# Replacements in a minibinder against a type I restriction enzyme R protein domain

The binder covers a surface where a helix lies beside a stretch of beta strand, with aromatic and methionine side chains in the middle, basic residues along the helical edge, and loops around the rim. This surface belongs to a Bacteroidota protein containing the N-terminal domain of a type I restriction enzyme R protein.

Target sequence: MITLNLPQYPIKVTKRDGRTVVFDELRRKYVALTPEEWVRQHFVHYLVTHKHYPPGLVANEISLMLNGTAKRCDTVVYDRQARPRVIVEYKAPHIEITQKVFAQISRYNMVLRVDYLIVSNGLQHYCCRMDYETNSCKFLPDIPEYGEIL

Starting 94-residue minibinder: MSEQAKEFLEVFGDELDPEELEVLEQLDKYGAFGKGITEDKKQKIIKEVKKEAIKSAKSEEEEIDLLLYQQFILFLFQIFQAMKNGYKYKYKNQ

Co-folded model of the target and the binder:
């Protein structure tokens, strides 16, 4: 597996029925290990351990209802009132993050209205803070600490 | 069409539905994407386009859709400009 631009940790990887699987601590189960899953597991670990995101408020592969249409989000972070505040979209490390990646996540966010959009391929990370009053966004130099999310 | 809108469409044009493209063209017509405009002038233009969308809407549902399309285009244009200007986040190993 490729070395990411994220903290290394003792990630649980094994084989089951001839397939490589990785343990997802949040879903408490093994899932197929793909390059994108490699990114997700490292990024979520980073959020929890380095940015102090409460594990109980971070959810992987969660379905949200958006104006009657179900949308499956890669990672959602909730505030303490159980409202979604951050969505994260992952790409495999070999996929370059371009402006086009933001088109689909922005479209869904027009309904969700979370405060932060994050896109990562494990090598490059982008974080936008949304401002719905001015219809603008600001790219941040770092991923916010959980305490900064309001 | 302004040069900034043409550049935006080179990147995002195939991501837009016809309704979204129409909103882009209206915002561009009013000068929302003008190079060097002040933020105050830009917000005045956005308010004017919102007023026009409300007047033209045939229902409350259509009004909501038009305002969402406008918000989507404006956010996407901001992302386009920020990434065009070379913004990059880079995690540093601790």
């Amino acid at each position: 597996m490729i070395t990411l631009n994220l903290p290394q940790y003792p990630i649980k990887v094994t084989k089951r029925d001839g397939r490589t699987v990785v343990f997802d601590e949040l879903r408490r189960k093994y899932v197929a290990l793909t390059p994108e899953e490699w990114v997700r597991q490292h990024f979520v670990h980073y959020l929890v351990t380095h940015k102090h995101y409460p594990p109980g408020l971070v959810a992987n592969e969660i379905s949200l209802m958006l104006n009657g249409t179900a949308k499956r989000c890669d990672t959602v972070v909730y505030d303490r009132q159980a409202r979604p505040r951050v969505i994260v979209e992952y790409k495999a490390p070999h996929i370059e993050i371009t402006q086009k990646v933001f088109a689909q996540i922005s479209r869904y966010n027009m309904v969700l209205r979370v405060d932060y959009l994050i896109v990562s391929n494990g090598l490059q990370h982008y974080c936008c803070r949304m401002d719905y009053e001015t219809n603008s966004c600001k790219f941040l130099p770092d991923i916010p600490e959980y305490g900064e999310i309001l | 069409m302004s040069e900034q809108a043409k550049e935006f469409l080179e990147v995002f044009g195939d991501e837009l539905d016809p309704e979204e493209l129409e909103v882009l063209e209206q915002l561009d017509k009013y000068g929302a994407f003008g190079k060097g405009i002040t933020e105050d002038k830009k917000q005045k233009i956005i308010k004017e386009v919102k007023k026009e969308a409300i007047k033209s809407a045939k229902s409350e549902e259509e009004e909501i859709d038009l305002l969402l399309y406008q918000q989507f285009i404006l956010f996407l244009f901001q992302i386009f400009q920020a990434m065009k200007n070379g913004y990059k986040y880079k995690y540093k190993n601790q």

All structures and binding effects described here are computed, and none has been measured.

The binder's fourth helix lays Phe72, Phe75, Ile79 and Met83 across target Met110, Met130, Phe102 and Phe139. Acidic residues on its first two helices meet target Lys100 and Arg107, while its tail spreads Tyr87, Tyr89 and Tyr91 over the strands and nearby loops. Each mutant is made from, and compared with, the best design so far, called the baseline.

## Tyr91Asn

Tyr91Asn is predicted to be neutral. In the binder's tail, the tyrosine rests against target Asn5, Leu6, Pro7 and Tyr46, and its backbone hydrogen-bonds to Asn5. Asparagine retains only a hydrogen bond to Asn5, suggesting that the ring's packing adds little. The starting design remains the baseline.

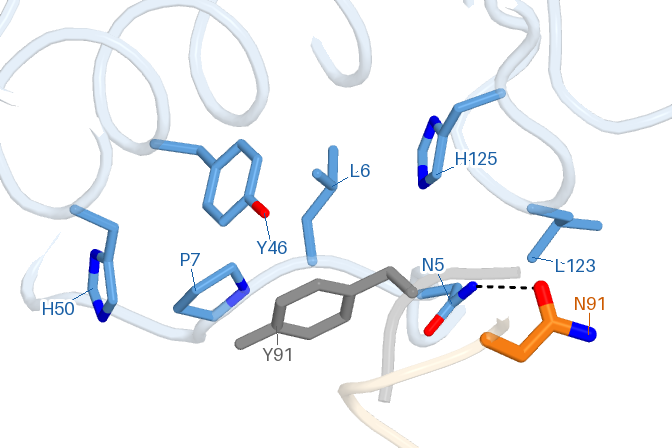
Tyr91Asn near target Asn5, Pro7 and Tyr46, with the old side chain gray, the new one orange and target residues blue. In every panel, a dashed line is a polar contact in that particular model; the description keeps to bonds found in a majority of the models.

## Phe72Tyr/Phe75Leu/Gln94Leu

The mutant Phe72Tyr/Phe75Leu/Gln94Leu ranks level with the baseline and is set aside. On helix 4, Tyr72 preserves the packing against target Ser106, Arg107 and Met110 and adds a hydrogen bond to Arg107. Leu75 stays on target Met130 but trades Tyr132, Asn135 and Ser136 for Ser106 and Cys137. The terminal Leu94 grazes target Asn5, and binder Tyr87 leaves target Tyr126. These changes may offset one another, or each may matter little.

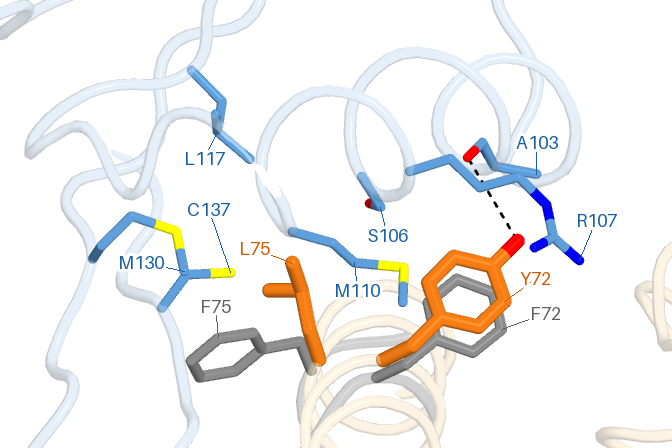
Phe72Tyr and Phe75Leu with target Ser106, Arg107, Met110, Met130 and Cys137.

## Tyr87Ile/Tyr91His/Gln94Asn

The calculation is indifferent to Tyr87Ile/Tyr91His/Gln94Asn, so the original tail stays. Ile87 still touches target Phe139, but gives up Tyr126 and the hydrogen bond to the Leu140 backbone. His91 makes only glancing contact, and position 94 has no lasting partner before or after. Binder Ile79 and Tyr89 pick up target Cys137 and Tyr126, respectively, which may compensate.

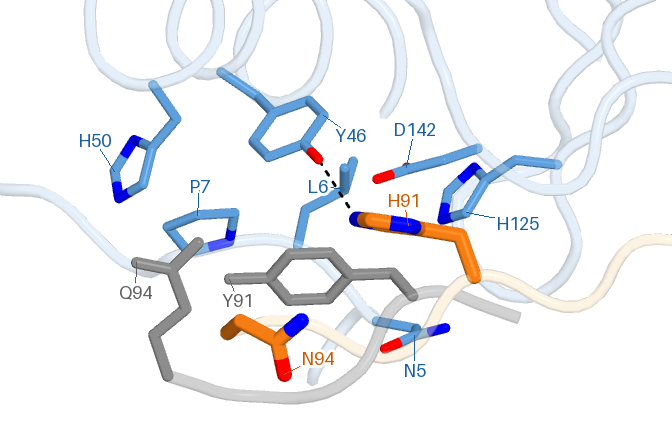
Tyr91His and Gln94Asn with target Asn5, Tyr46, His125 and Asp142.

## Glu20Asp

Glu20Asp leaves predicted binding about the same and is not adopted here. The shorter acid on helix 2 maintains the salt bridge to target Arg107. Elsewhere, binder Gln71 gains a hydrogen bond to target Asn135, while binder Asp14 loses its salt bridge to target Lys100.

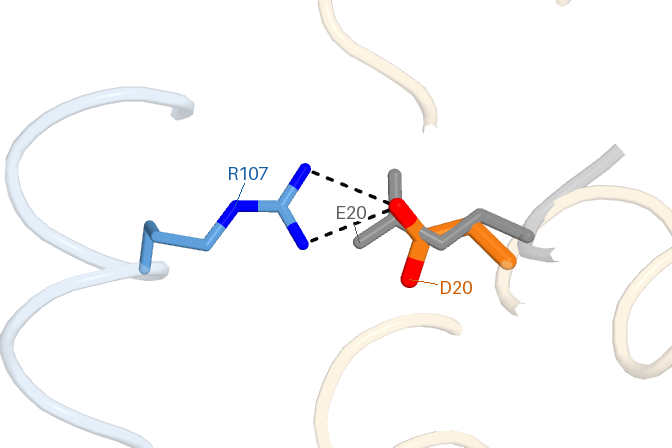
Glu20Asp beside target Arg107.

## Tyr87Phe

Removing a tail hydroxyl with Tyr87Phe is predicted to be neutral, and the baseline stands. Like isoleucine, phenylalanine keeps target Phe139 but loses Tyr126 and the bond to the Leu140 backbone. Binder Lys88 now leans on target Tyr126. The hydrogen bond therefore looks dispensable.

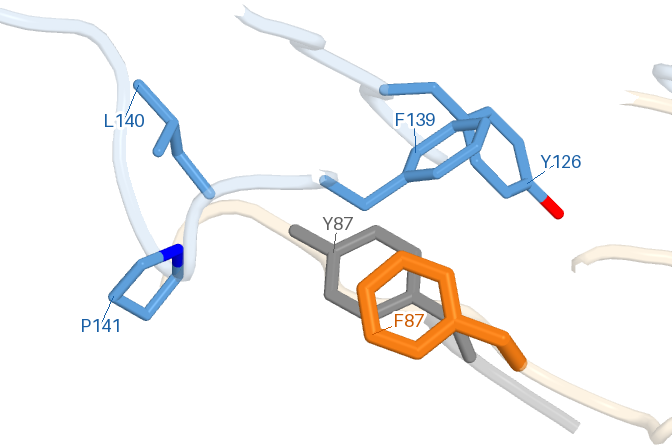
Tyr87Phe with target Tyr126, Phe139, Leu140 and Pro141.

## Phe12Val

Phe12Val is predicted to strengthen binding and becomes the baseline. On helix 1, phenylalanine spans target Gln99 and Ala103, whereas valine reaches only Gln99. Other contacts appear, however: binder Glu15 and Leu76 meet target Lys100 and Phe102, respectively, and binder Gln71 hydrogen-bonds to target Asn135. A plausible reading is that the smaller side chain lets the binder settle more snugly against the target helix.

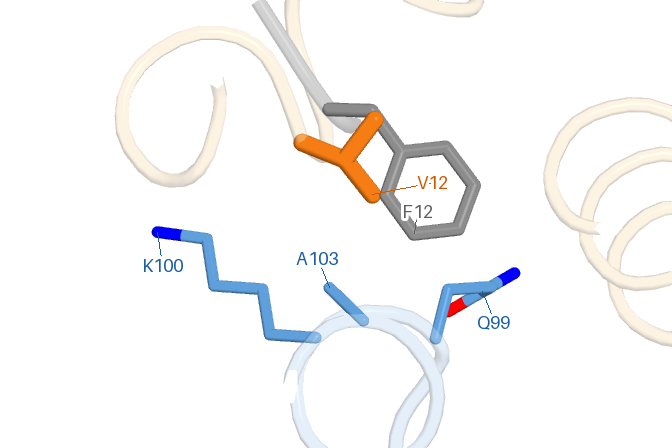
Phe12Val with target Gln99, Lys100 and Ala103.

## Asp17Thr

The calculation favors Asp17Thr, which is carried forward. In the baseline, this aspartate in the loop after helix 1 forms a salt bridge with target Arg107, which threonine only brushes. Binder Glu15 also slips off target Lys100. Lost contacts do not explain a gain, though a second acid may be unhelpful where binder Glu20 already pairs with the same arginine.

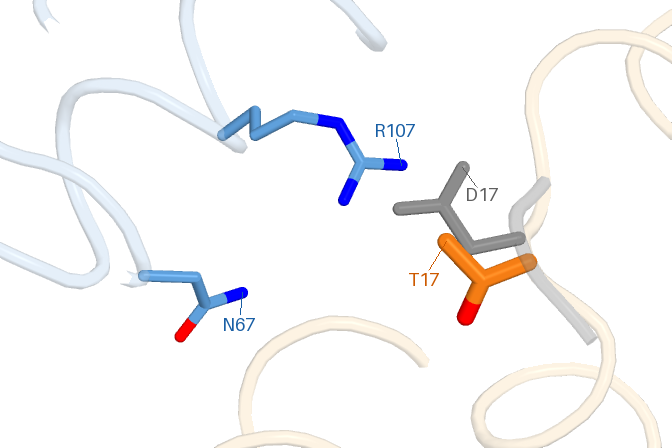
Asp17Thr with target Asn67 and Arg107.

## Glu20Asp with Val12 and Thr17 in place

In this background, Glu20Asp ranks higher and joins the baseline. Either acid forms the salt bridge to target Arg107, so the contacts offer no explanation. Since the same replacement is neutral in the starting design, its predicted benefit seems to depend on the changes at binder position 12, 17 or both.

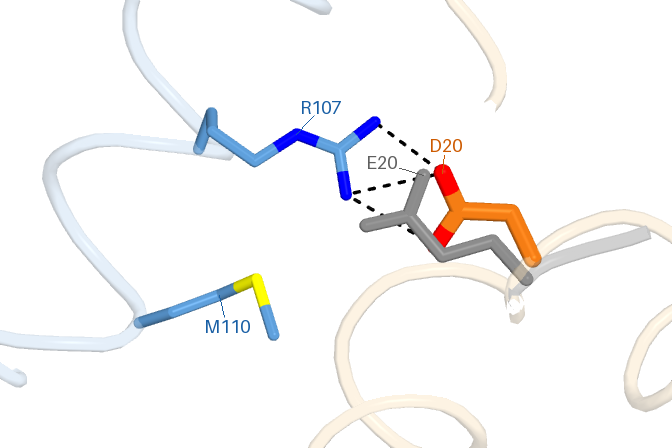
Glu20Asp with target Arg107 and Met110.

## Tyr91Asn with Val12, Thr17 and Asp20 in place

Tyr91Asn again makes no appreciable difference to the ranking, and tyrosine stays. Here the ring lies on target His125. Asparagine gives up that contact while still hydrogen-bonding to target Asn5.

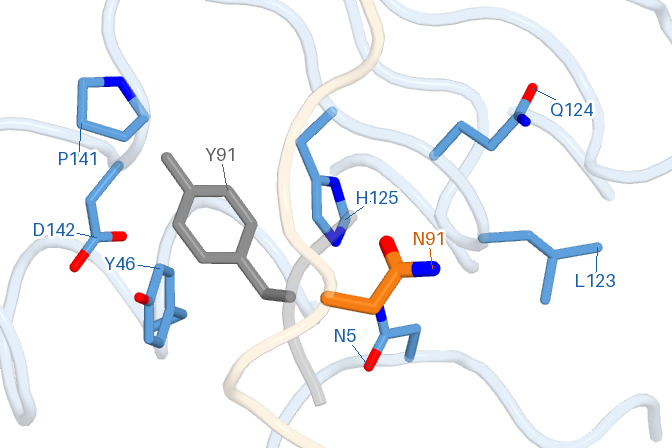
Tyr91Asn with target Asn5, Tyr46 and His125.

## Asp40Glu

Asp40Glu is predicted to be neutral and is left behind. It lengthens an acid on helix 3 without changing the charge, and neither form engages the target consistently.

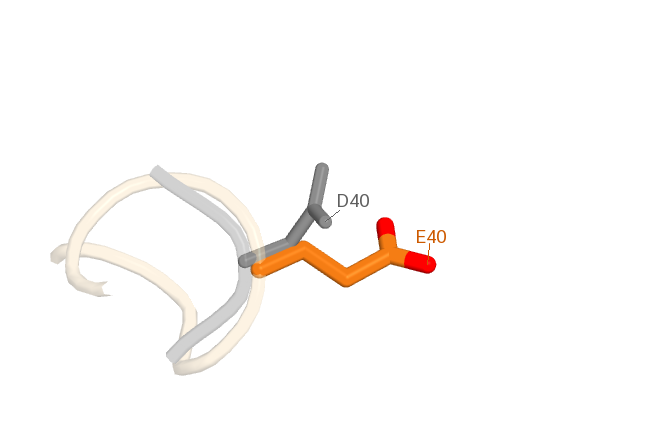
Asp40Glu, with no target residue near enough to show.

## Val49Ala

With Val49Ala, the ranking holds steady and the baseline is retained. This helix 3 position has no stable contact with the target, so trimming it removes no interface packing.

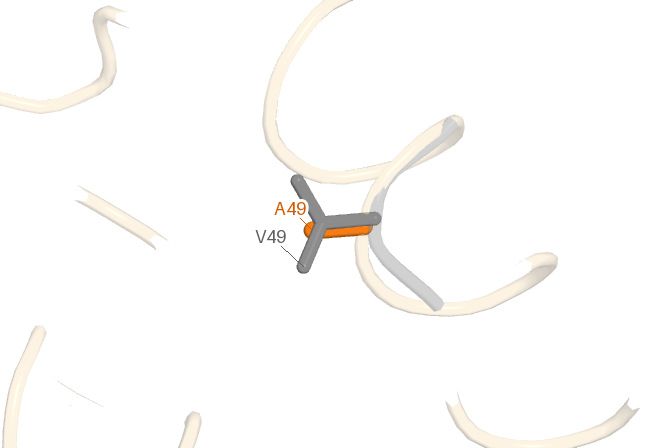
Val49Ala, with no target residue in range.

## Glu48Lys

The charge reversal Glu48Lys is neither favored nor disfavored by the calculation, and is not kept. Neither side chain finds a lasting target partner from this part of helix 3.

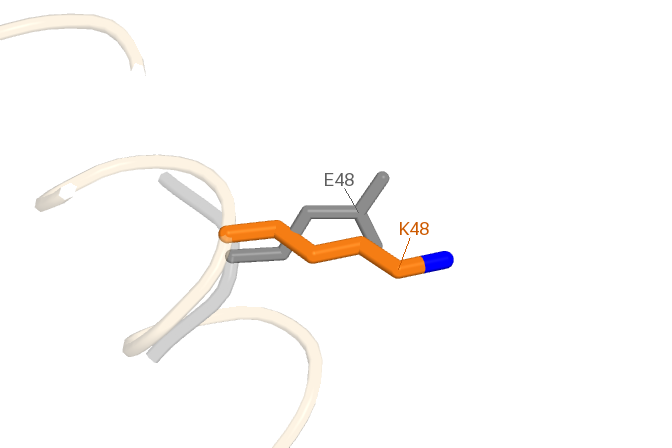
Glu48Lys, with the target too distant to appear.

## Glu25Lys/Lys42Arg/Asp65Asn

Glu25Lys/Lys42Arg/Asp65Asn is predicted to be beneficial, and all three replacements enter the baseline. On helix 3, Lys42 has no persistent contact, but Arg42 hydrogen-bonds to the backbone of target Thr134 and Asn135. A guanidinium group is well suited to the exposed carbonyls of a loop. Positions 25 and 65, on helices 2 and 4, remain off the interface, and binder Gln78 loses its packing against target Cys137.

The arginine is the most visible candidate, but it is never tested alone. The other two replacements make the binder less negative and could also contribute.

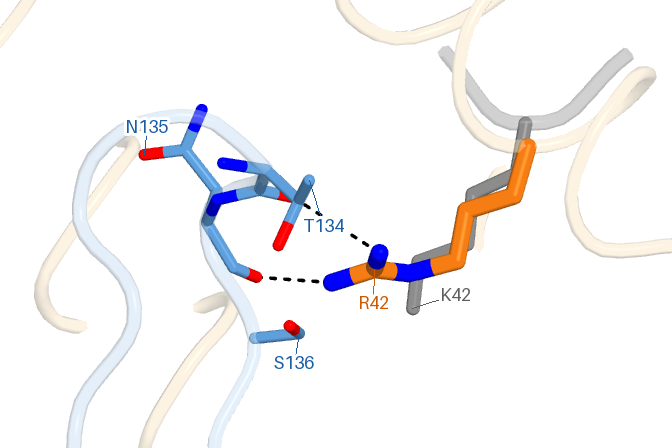
Lys42Arg with target Thr134, Asn135 and Ser136.

## Tyr91Asn with Lys25, Arg42 and Asn65 added

Once more, Tyr91Asn is predicted to be neutral and is not adopted. Tyrosine now contacts target Asn5, Tyr46 and His125, while asparagine keeps His125 and makes a backbone hydrogen bond to Asn5. Binder Tyr89 gains a bond to the backbone of target Ile143, suggesting that the tail has several comparable arrangements.

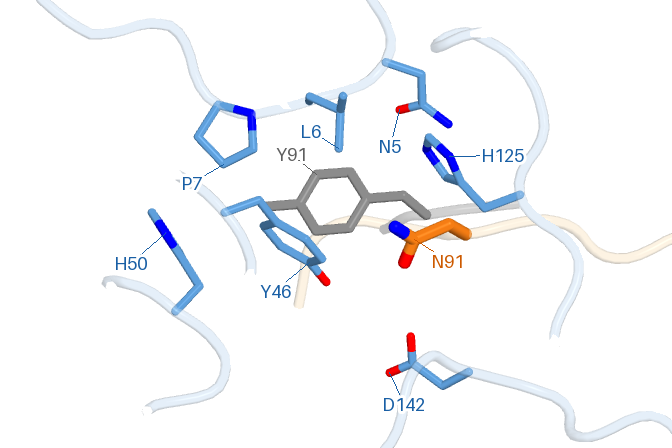
Tyr91Asn among target Asn5, Tyr46, His125 and Asp142.

## Tyr30His/Glu48Lys/Tyr91Asn

Tyr30His/Glu48Lys/Tyr91Asn ranks alongside the baseline without displacing it. Binder positions 30 and 48 make no regular target contact in either form. Asn91 exchanges the ring's packing for a hydrogen bond to target Asn5, and binder Gln78 loses its bond to the backbone of target Cys137, apparently at little cost.

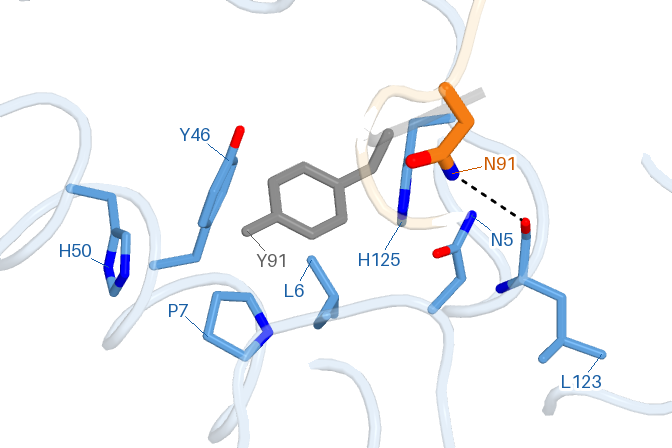
Tyr91Asn with target Asn5, Leu6, Pro7, Tyr46 and His125.

## Tyr30His

On its own, Tyr30His leaves predicted binding essentially unchanged and is not kept. Neither ring at this helix 2 position holds a contact with the target.

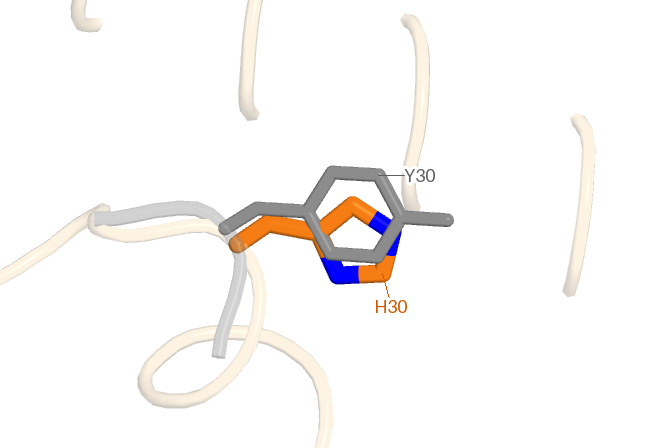
Tyr30His, with no target residue close enough to draw.

## Asp40Glu with Arg42 in place

Asp40Glu is neutral in this calculation too, and aspartate stays. Although nearby binder Arg42 now reaches the target, neither acid does so reliably.

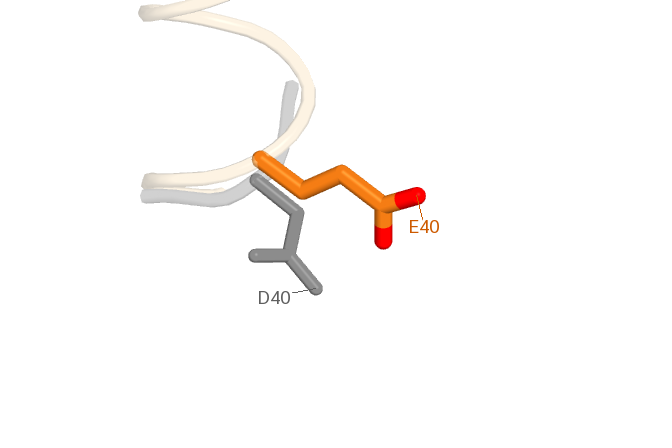
Asp40Glu, with no target residue nearby.

## Leu16Tyr/Met83Leu/Lys88Leu

Leu16Tyr/Met83Leu/Lys88Leu is predicted to weaken binding and is discarded. On helix 4, Met83 fits among target Thr98, Gln99, Phe102, Tyr126 and Phe139, and the shorter, branched leucine loses Thr98. In the binder's loops, Tyr16 only skims target Arg107, as leucine does, and Leu88 gains contact with target Tyr126.

Helix 1 also loses contacts: binder Val12 with target Gln99, binder Glu15 with target Ala103, and the salt bridge from binder Asp14 to target Lys100. This loosening may account for the result, but it cannot be assigned to one replacement.

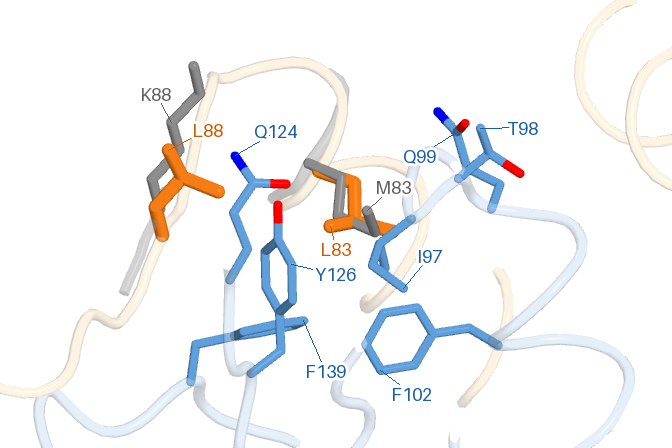
Met83Leu and Lys88Leu with target Thr98, Gln99, Phe102, Tyr126 and Phe139.

## Phe12Val/Asp17Thr/Glu20Asp/Glu25Lys/Lys42Arg/Asp65Asn

The best design carries these six replacements. It ranks far higher than the starting design, and its interface is predicted with confidence.

Final sequence: MSEQAKEFLEVVGDELTPEDLEVLKQLDKYGAFGKGITEDKRQKIIKEVKKEAIKSAKSEEEEINLLLYQQFILFLFQIFQAMKNGYKYKYKNQ

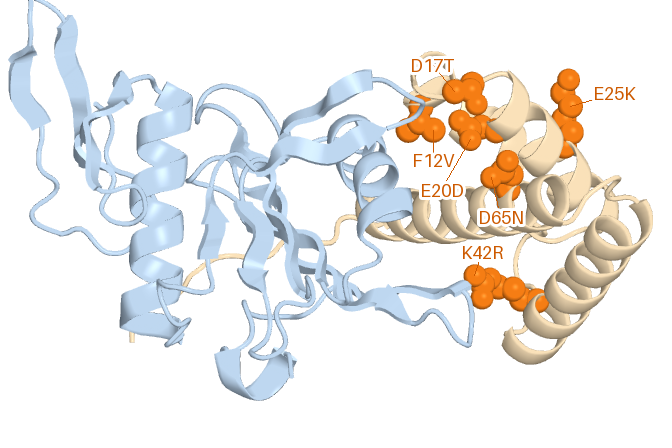
The final complex, with the target pale blue, the binder pale orange and side chains that differ from the start as orange spheres.

## What this target wants from a binder

The predictions favor a hydrophobic helix flanked by polar contacts. Binder Phe72, Phe75, Leu76, Ile79 and Met83 form the modelled core over target Phe102, Met110, Met130 and Phe139. Tyrosine at 72 and leucine at 75 are tolerated in combination. The combination to avoid is Leu16Tyr/Met83Leu/Lys88Leu, which loses contacts along the target helix.

Facing that helix, the calculation prefers valine to a bulky aromatic at binder position 12 and threonine to aspartate at 17. With those in place, it prefers the shorter acid at 20, opposite target Arg107. Binder Asp14 supplies the acid for target Lys100. At the target's Thr134 and Asn135 loop, the favored design offers hydrogen bonds from Arg42, Gln43 and Gln71, although the arginine's individual contribution remains an inference.

The tail appears more permissive. Every side chain tried at binder position 87 offers a nonpolar surface to target Phe139, and position 91 does not need a ring. Binder Tyr89 stays engaged with target His125, Pro141 and Asp142, but is never varied. The replacements tried at binder positions 30, 40, 48 and 49, away from the interface, bring no predicted gain.